# Side-chain changes in a minibinder against a PPOX class F420-dependent enzyme

The target was a PPOX class F420-dependent enzyme.

Target sequence: METRAGLDRINELGQRDHFLAVAITQRRSGEPAASVVNAGVLDHPVTGEPVVAFVARGRTAKLTHLRRTPAATLVFRADWEWIGVSGSVELAGPDDPLEGIDAERLRVLLRDIYHAAGGVHPDLEAYDREMVADRRTAVLITPERFTSNPSGGDHQEDE

Starting binder sequence: MITFKTIDEAIDYFKANVKNYKTLDDLKEDIFELAFQLRLQGFSRKEIDKAIDEGEKAFKAKNQ

Structure prediction before any mutation:
Amino acid sequence: METRAGLDRINELGQRDHFLAVAITQRRSGEPAASVVNAGVLDHPVTGEPVVAFVARGRTAKLTHLRRTPAATLVFRADWEWIGVSGSVELAGPDDPLEGIDAERLRVLLRDIYHAAGGVHPDLEAYDREMVADRRTAVLITPERFTSNPSGGDHQEDE
Amino acid sequence: MITFKTIDEAIDYFKANVKNYKTLDDLKEDIFELAFQLRLQGFSRKEIDKAIDEGEKAFKAKNQ
Repeated sequence: METRAGLDRINELGQRDHFLAVAITQRRSGEPAASVVNAGVLDHPVTGEPVVAFVARGRTAKLTHLRRTPAATLVFRADWEWIGVSGSVELAGPDDPLEGIDAERLRVLLRDIYHAAGGVHPDLEAYDREMVADRRTAVLITPERFTSNPSGGDHQEDE
Repeated sequence: MITFKTIDEAIDYFKANVKNYKTLDDLKEDIFELAFQLRLQGFSRKEIDKAIDEGEKAFKAKNQ
């Protein structure tokens, strides 16, 4: 699947179901871990290339997984339709410095991810304070692989 | 599922096990996964944050 087509499909399915995605990361044991995130598509804040991103709390096992094994899969779905995206991960946060991202650029990035993931907040300054308080961290996935079902749901070929 | 009667028991558990971890992130992985279970047992966010802080402190002291 072409990258633009995959990203367009992510946005289509995301809009239909609150941009909810299942995030898959790898535990220290090698066992997959699954969680649910709000994720969206935006341009990487430094390179301008497209990424799929979500915001994680600083005190979450997901970040420990990603520091050790910087690769993730996200699955977006609505009804019987789905698309998975896999790729390499970069982190940007108070405990995970990323070159080119200072505290002010991080604040903007966290807002941009929130909006890309369908977020609406009546007071963005309160949002920023919450993000600092929870040591919130941007998880940026460079899309490398897409897997989906054919349009229309439960057809006989899903990849 | 690991359960504790008090948050101090959880803190003691982490302190007793810090030598089993090679890196702070390995310890954090187990503590953060257990944090969800502690929320289900009714411990507050502040109590859980205290347990995390004490575990991290004990790990750092082990390496100094």

All structures and binding outcomes described here were computed by a predictive model, and none was measured.

## Step 1: F32Y, D49S and I52V

In the starting binder, F32 on helix 2 lay against the target's R59, T60, A61 and T64. On helix 3, D49 formed a salt bridge with target R59, and I52 rested against the same arginine. With F32Y, D49S and I52V, the design ranked worse and could not be placed reliably on the target. The smaller serine and valine may have left R59 less well enclosed, but no single change could be blamed.

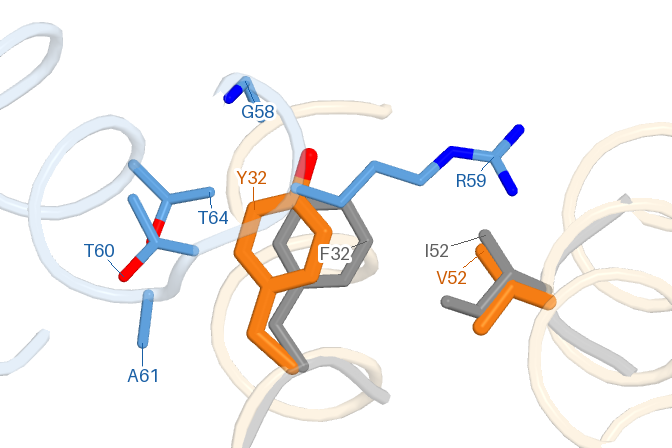
F32Y and I52V laid onto the parent's pose near target G58, R59, T60, A61 and T64, with old side chains gray, new ones orange and target residues blue. In every panel, a dashed line is a polar contact in that particular model; a bond that most other predictions lack is treated as absent in the text.

## Step 2: E33L and D49P

E33L replaced a glutamate that paired with target R27, and D49P replaced an aspartate that paired with target R59. The variant was predicted to bind more weakly, so the starting design remained the parent sequence. No dependable binding mode emerged. Leucine cannot balance an arginine's charge and proline tends to break a helix, so either could have been responsible.

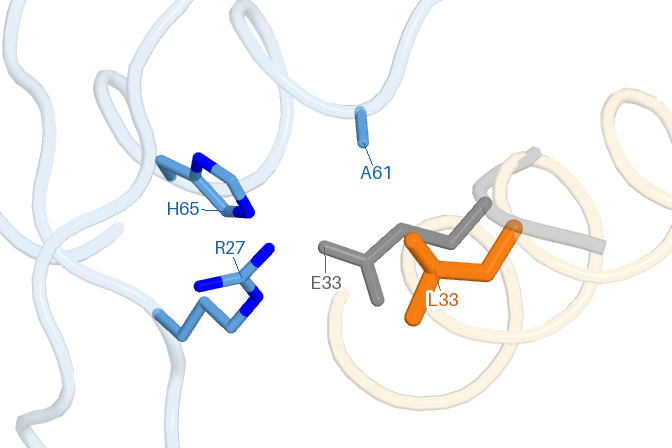
E33L overlaid on the parent's pose, with target R27, A61 and H65.

## Step 3: Y21T and D53E

Binder Y21, in a loop, only grazed target R28, whereas D53 on helix 3 made a salt bridge with target R59. Together, Y21T and D53E were predicted to be deleterious and were dropped. The resulting pose was too uncertain to explain why, particularly as D53E preserved the charge.

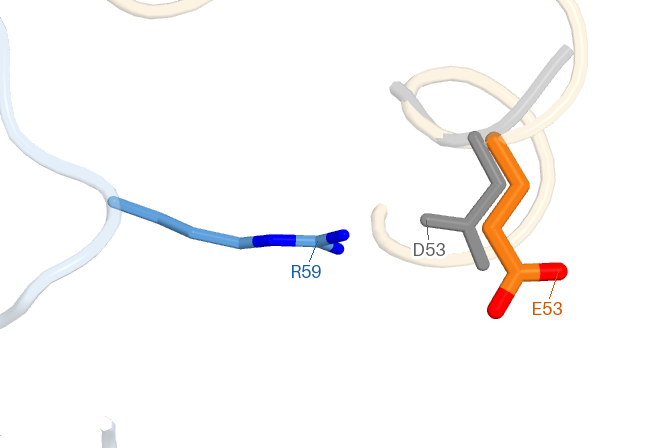
D53E superimposed on the parent's pose beside target R59.

## Step 4: D25N and D53N

D25N and D53N turned acids into amides where the binder had formed salt bridges with target R67 and R59, respectively. Predicted affinity was lower, and the parent sequence stayed. The variant found no well-defined position. Asparagine keeps roughly the shape of aspartate, which suggested that charge mattered at one or both sites.

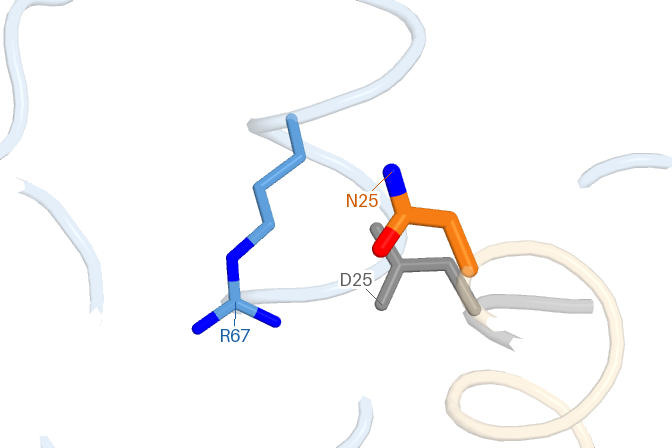
D25N laid onto the parent's pose next to target R67.

## Step 5: E29Y and F32D

Binder E29, on helix 2, formed salt bridges with target R28 and R68 and hydrogen bonds to target H65 and the R28 backbone. E29Y was combined with F32D, which removed the ring covering target R59, T60, A61 and T64. This pair ranked worse and was discarded. No trustworthy complex was obtained, plausibly because a polar network and its neighboring packing were disrupted at once.

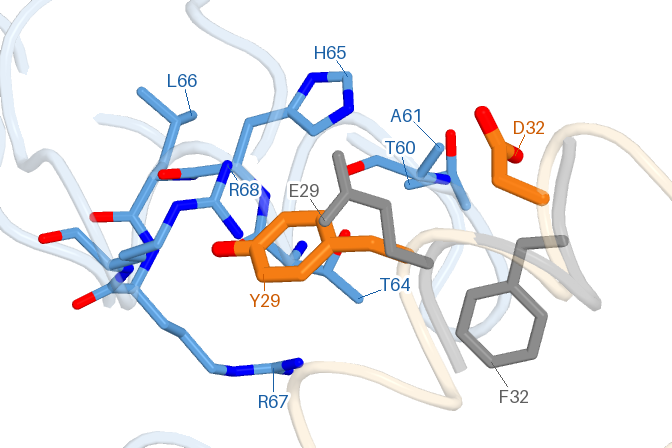
E29Y and F32D overlaid on the parent's pose, with target T60, A61 and T64 through R68.

## Step 6: E29S

E29S alone shortened the side chain that had linked target R28, H65 and R68. The change was predicted to be deleterious and was not kept. Although the binder's placement became uncertain, this step did isolate position 29. Serine, short and uncharged, probably could not span the partners that glutamate had reached.

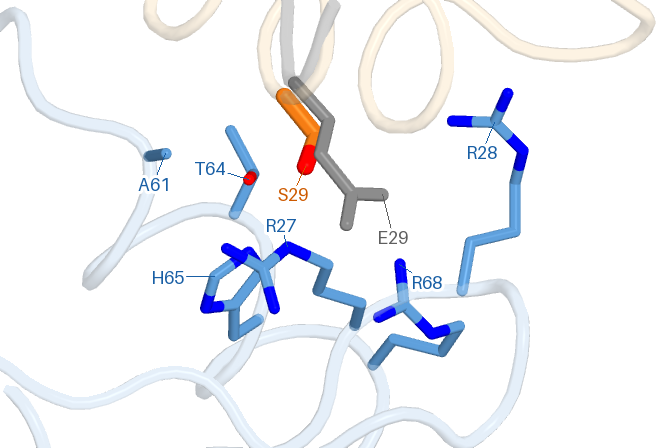
E29S on the parent's pose, among target R27, R28, A61, T64, H65 and R68.

## Step 7: R45V

On helix 3, binder R45 paired with target D134 but also sat close to the like charge of target R57. R45V was predicted to bind more weakly, leaving the parent sequence unchanged. The model offered no reliable contacts for the valine. A hydrophobic side chain may have been a poor match for these charged neighbors, even with the repulsion removed.

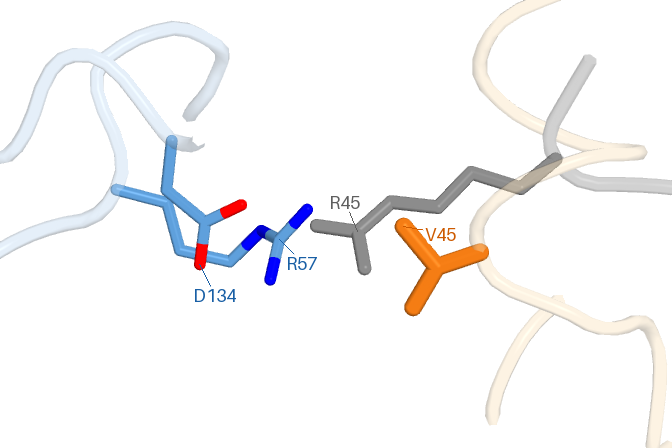
R45V with target R57 and D134.

## Step 8: D26Y and E29H

D26Y altered a helix 2 residue that leaned on target R28 and hydrogen-bonded to it through the backbone. E29H replaced the glutamate held by target R28, H65 and R68. The combination ranked worse and was set aside, with its binding mode unresolved. Loss of the glutamate was a likely cause, given step 6, while the tyrosine's effect remained unknown.

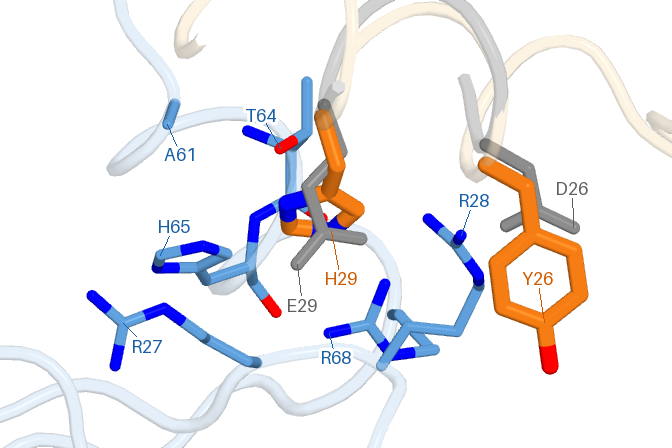
D26Y and E29H superimposed on the parent's pose, near target R27, R28, H65 and R68.

## Step 9: F36E and R45N

F36E changed a helix 2 residue with no persistent target contact, and R45N removed the arginine near target R57 and D134. The variant was predicted to bind more tightly and became the parent sequence.

E36 likewise made no lasting contact, and N45 only brushed R57. Elsewhere, binder R39 now lay near the like charge of R57, binder D25 lost its salt bridge with target R67, and binder D26 lost its backbone hydrogen bond to target R28. These contacts did not readily explain the gain. Both changes made the binder more negative, which may have suited the arginine-rich site, and asparagine, unlike valine, kept position 45 polar.

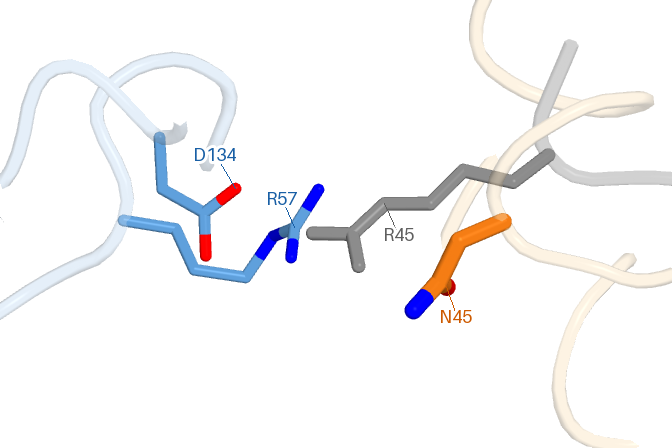
R45N beside target R57 and D134.

## Step 10: E33D and D53E

E33D shortened the acid paired with target R27, while D53E lengthened one paired with target R59. Predicted affinity was far lower, and neither change was retained. Both salt bridges survived, but R59 lost its backbone hydrogen bond with binder D49 and its packing against binder I52. Keeping the ion pairs with side chains of different reach may have shifted helix 3 out of close contact.

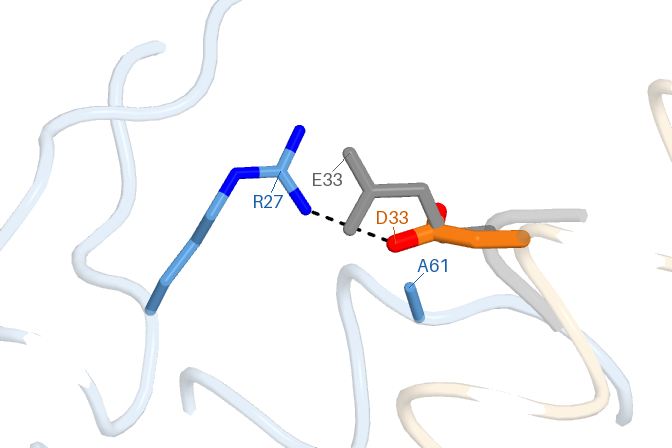
E33D with target R27 and A61.

## Step 11: E29W and D30S

In the parent sequence, E29 engaged target R28, T64, H65 and R68, and its neighbor D30 also formed a salt bridge with R28. E29W with D30S ranked far worse and was rejected. The model could not settle on a complex, probably because R28 had lost acidic partners and a bulky indole fitted the polar site poorly.

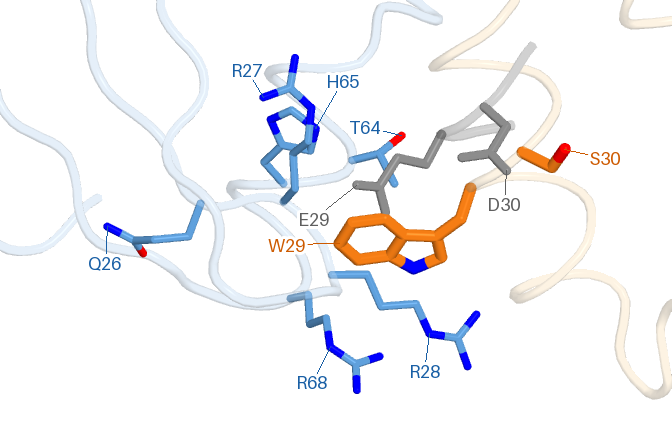
E29W and D30S among target Q26, R27, R28, T64, H65 and R68.

## Step 12: F32Y, N45Q and D49W

Binder F32 covered target R59, T60, A61 and T64, N45 skimmed target R57, and D49 held target R59 through a salt bridge and a backbone hydrogen bond. F32Y, N45Q and D49W were jointly predicted to be beneficial, and all were carried forward.

Y32 still lay against R59, T60 and T64. Q45 hydrogen-bonded to target D134, W49 spread across target R59, D134 and R135, and binder D26 gained a salt bridge with target R28. Glutamine's extra reach and tryptophan's broad face, which packs well against arginine, may have outweighed the lost ion pair. F32Y had also appeared in the lower-ranking variant of step 1, so its own effect was unclear.

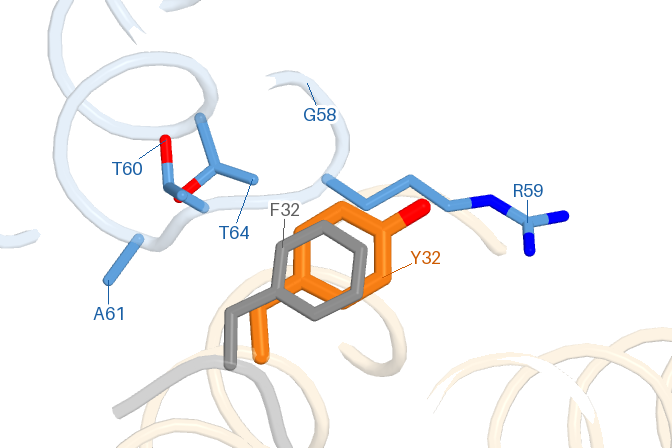
F32Y against target G58, R59, T60, A61 and T64.

## Step 13: R39E

R39E reversed the charge of a helix 2 arginine that pressed against target R57. Predicted affinity was higher, and the change entered the parent sequence. E39 formed a salt bridge with R57. Because it was the only change, the gain belonged to this position, most likely through replacing repulsion with attraction.

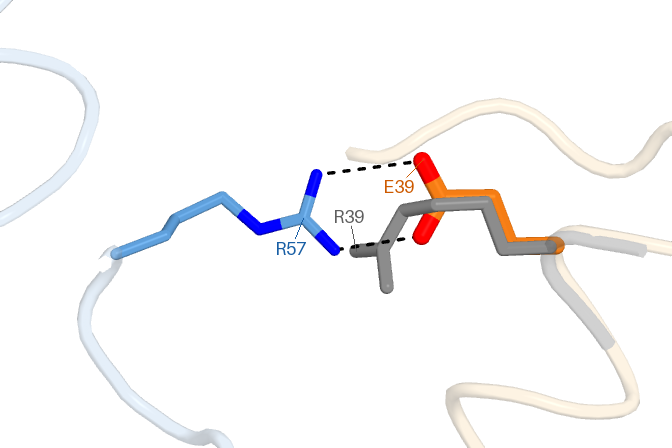
R39E next to target R57.

## Step 14: E29D and Y32F

E29D removed a methylene from the glutamate contacting target R28, T64, H65 and R68. Y32F removed the hydroxyl from the ring lying on target R59, T60 and T64. The design was predicted to bind much more weakly and was abandoned. It had no convincing pose. Aspartate may have been too short for the network at position 29, although the missing hydroxyl could also have contributed.

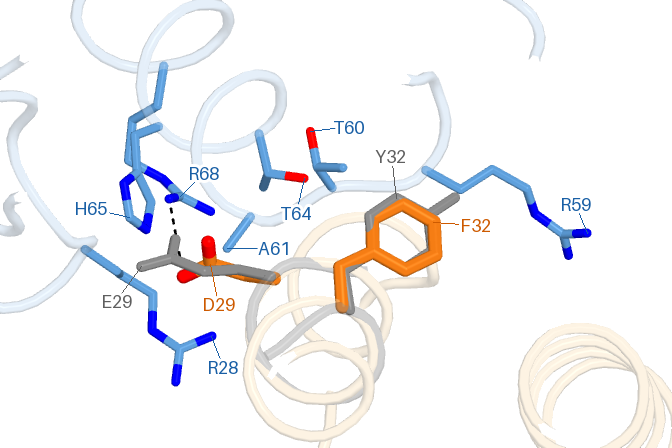
E29D and Y32F with target R28, R59, T60, A61, T64, H65 and R68.

## Step 15: D30K and Y32H

D30K reversed a charge paired with target R28, and Y32H put a smaller ring where tyrosine had met target R59, T60 and T64. The result ranked far worse than the parent sequence, which was kept. No reliable interface remained to inspect, but repulsion between lysine and R28 was a plausible cause, perhaps compounded by poorer packing from histidine.

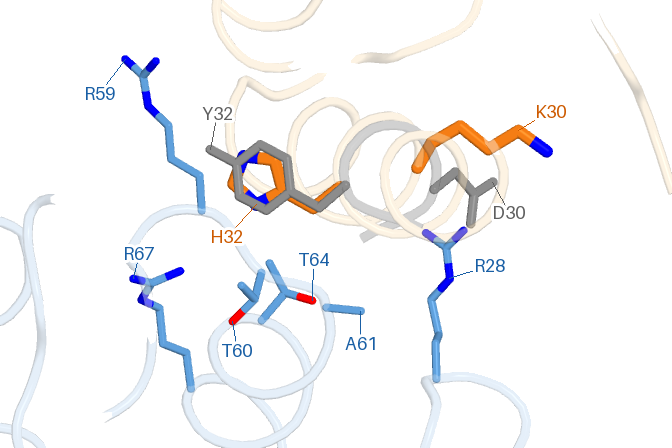
D30K and Y32H near target R28, R59, T60, A61, T64 and R67.

## Step 16: A35G and I52F

A35G changed a helix 2 residue without any consistent target contact, while I52F enlarged one that rested on target R59. The pair was predicted to be beneficial and was adopted. G35 still made no steady contact, F52 continued to pack against R59, and binder E56 gained a salt bridge with that arginine. The aromatic ring may have seated R59 better, or glycine may have let the helices adjust; this step could not separate the two.

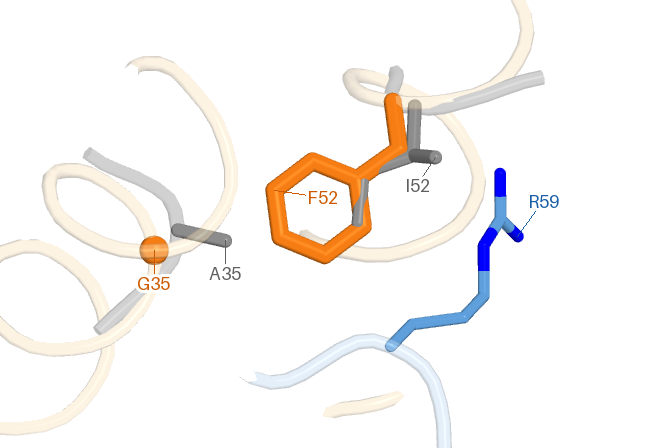
A35G and I52F with target R59.

## Step 17: D25L and K28Q

On helix 2, binder D25 now only grazed target R68, and binder K28 scarcely met target T64. With D25L and K28Q, the design was predicted to bind more tightly, and both were kept. L25 nestled against target T64, R67 and R68, while Q28 remained marginal. Leucine's contact with the nonpolar parts of these side chains was the likelier source of the gain, though removing the lysine's positive charge may also have helped.

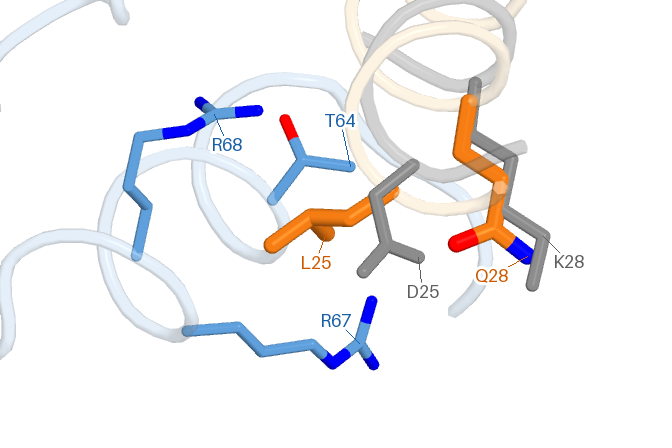
D25L and K28Q alongside target T64, R67 and R68.

## The final design

The design from step 17 was the best overall and ranked far better than the start, with a confidently predicted interface. It carried D25L, K28Q, F32Y, A35G, F36E, R39E, R45Q, D49W and I52F.

Final binder sequence: MITFKTIDEAIDYFKANVKNYKTLLDLQEDIYELGEQLELQGFSQKEIWKAFDEGEKAFKAKNQ

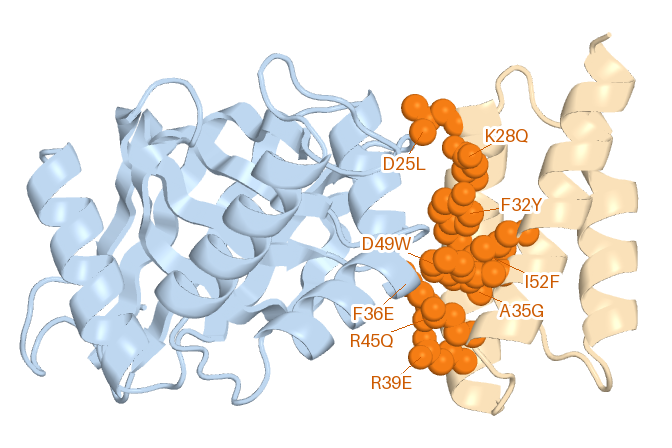
The whole final complex, with the target pale blue, the binder pale orange and side chains that differ from the start shown as orange spheres.

## What the target wanted from a binder

The predictions favored acids of suitable length facing the target's arginines. On binder helix 2, D26 paired with target R68, D30 with R28, E33 with R27 and E39 with R57, while E36 ultimately hydrogen-bonded to the backbone of target A61. Binder E29 appeared central, joining target R28, T64, H65 and R68, and every variant that replaced it ranked worse.

Around target R59, the predictions favored both rings and charges: binder Y32, W49 and F52 supplied packing, and D53 and E56 supplied salt bridges. The best design also placed a neutral, polar glutamine at binder position 45, within reach of target D134, and a hydrophobic leucine at position 25, against target T64, R67 and R68. Most of these preferences came from combined changes, and only R39E was shown to improve the prediction on its own.

The predictions argued against positive charges facing target R28 or R57, valine at binder position 45, and combinations that put proline in helix 3 or a smaller polar residue at position 32. They also cautioned against treating aspartate and glutamate as interchangeable, since every variant containing such a swap, at binder position 29, 33 or 53, ranked worse.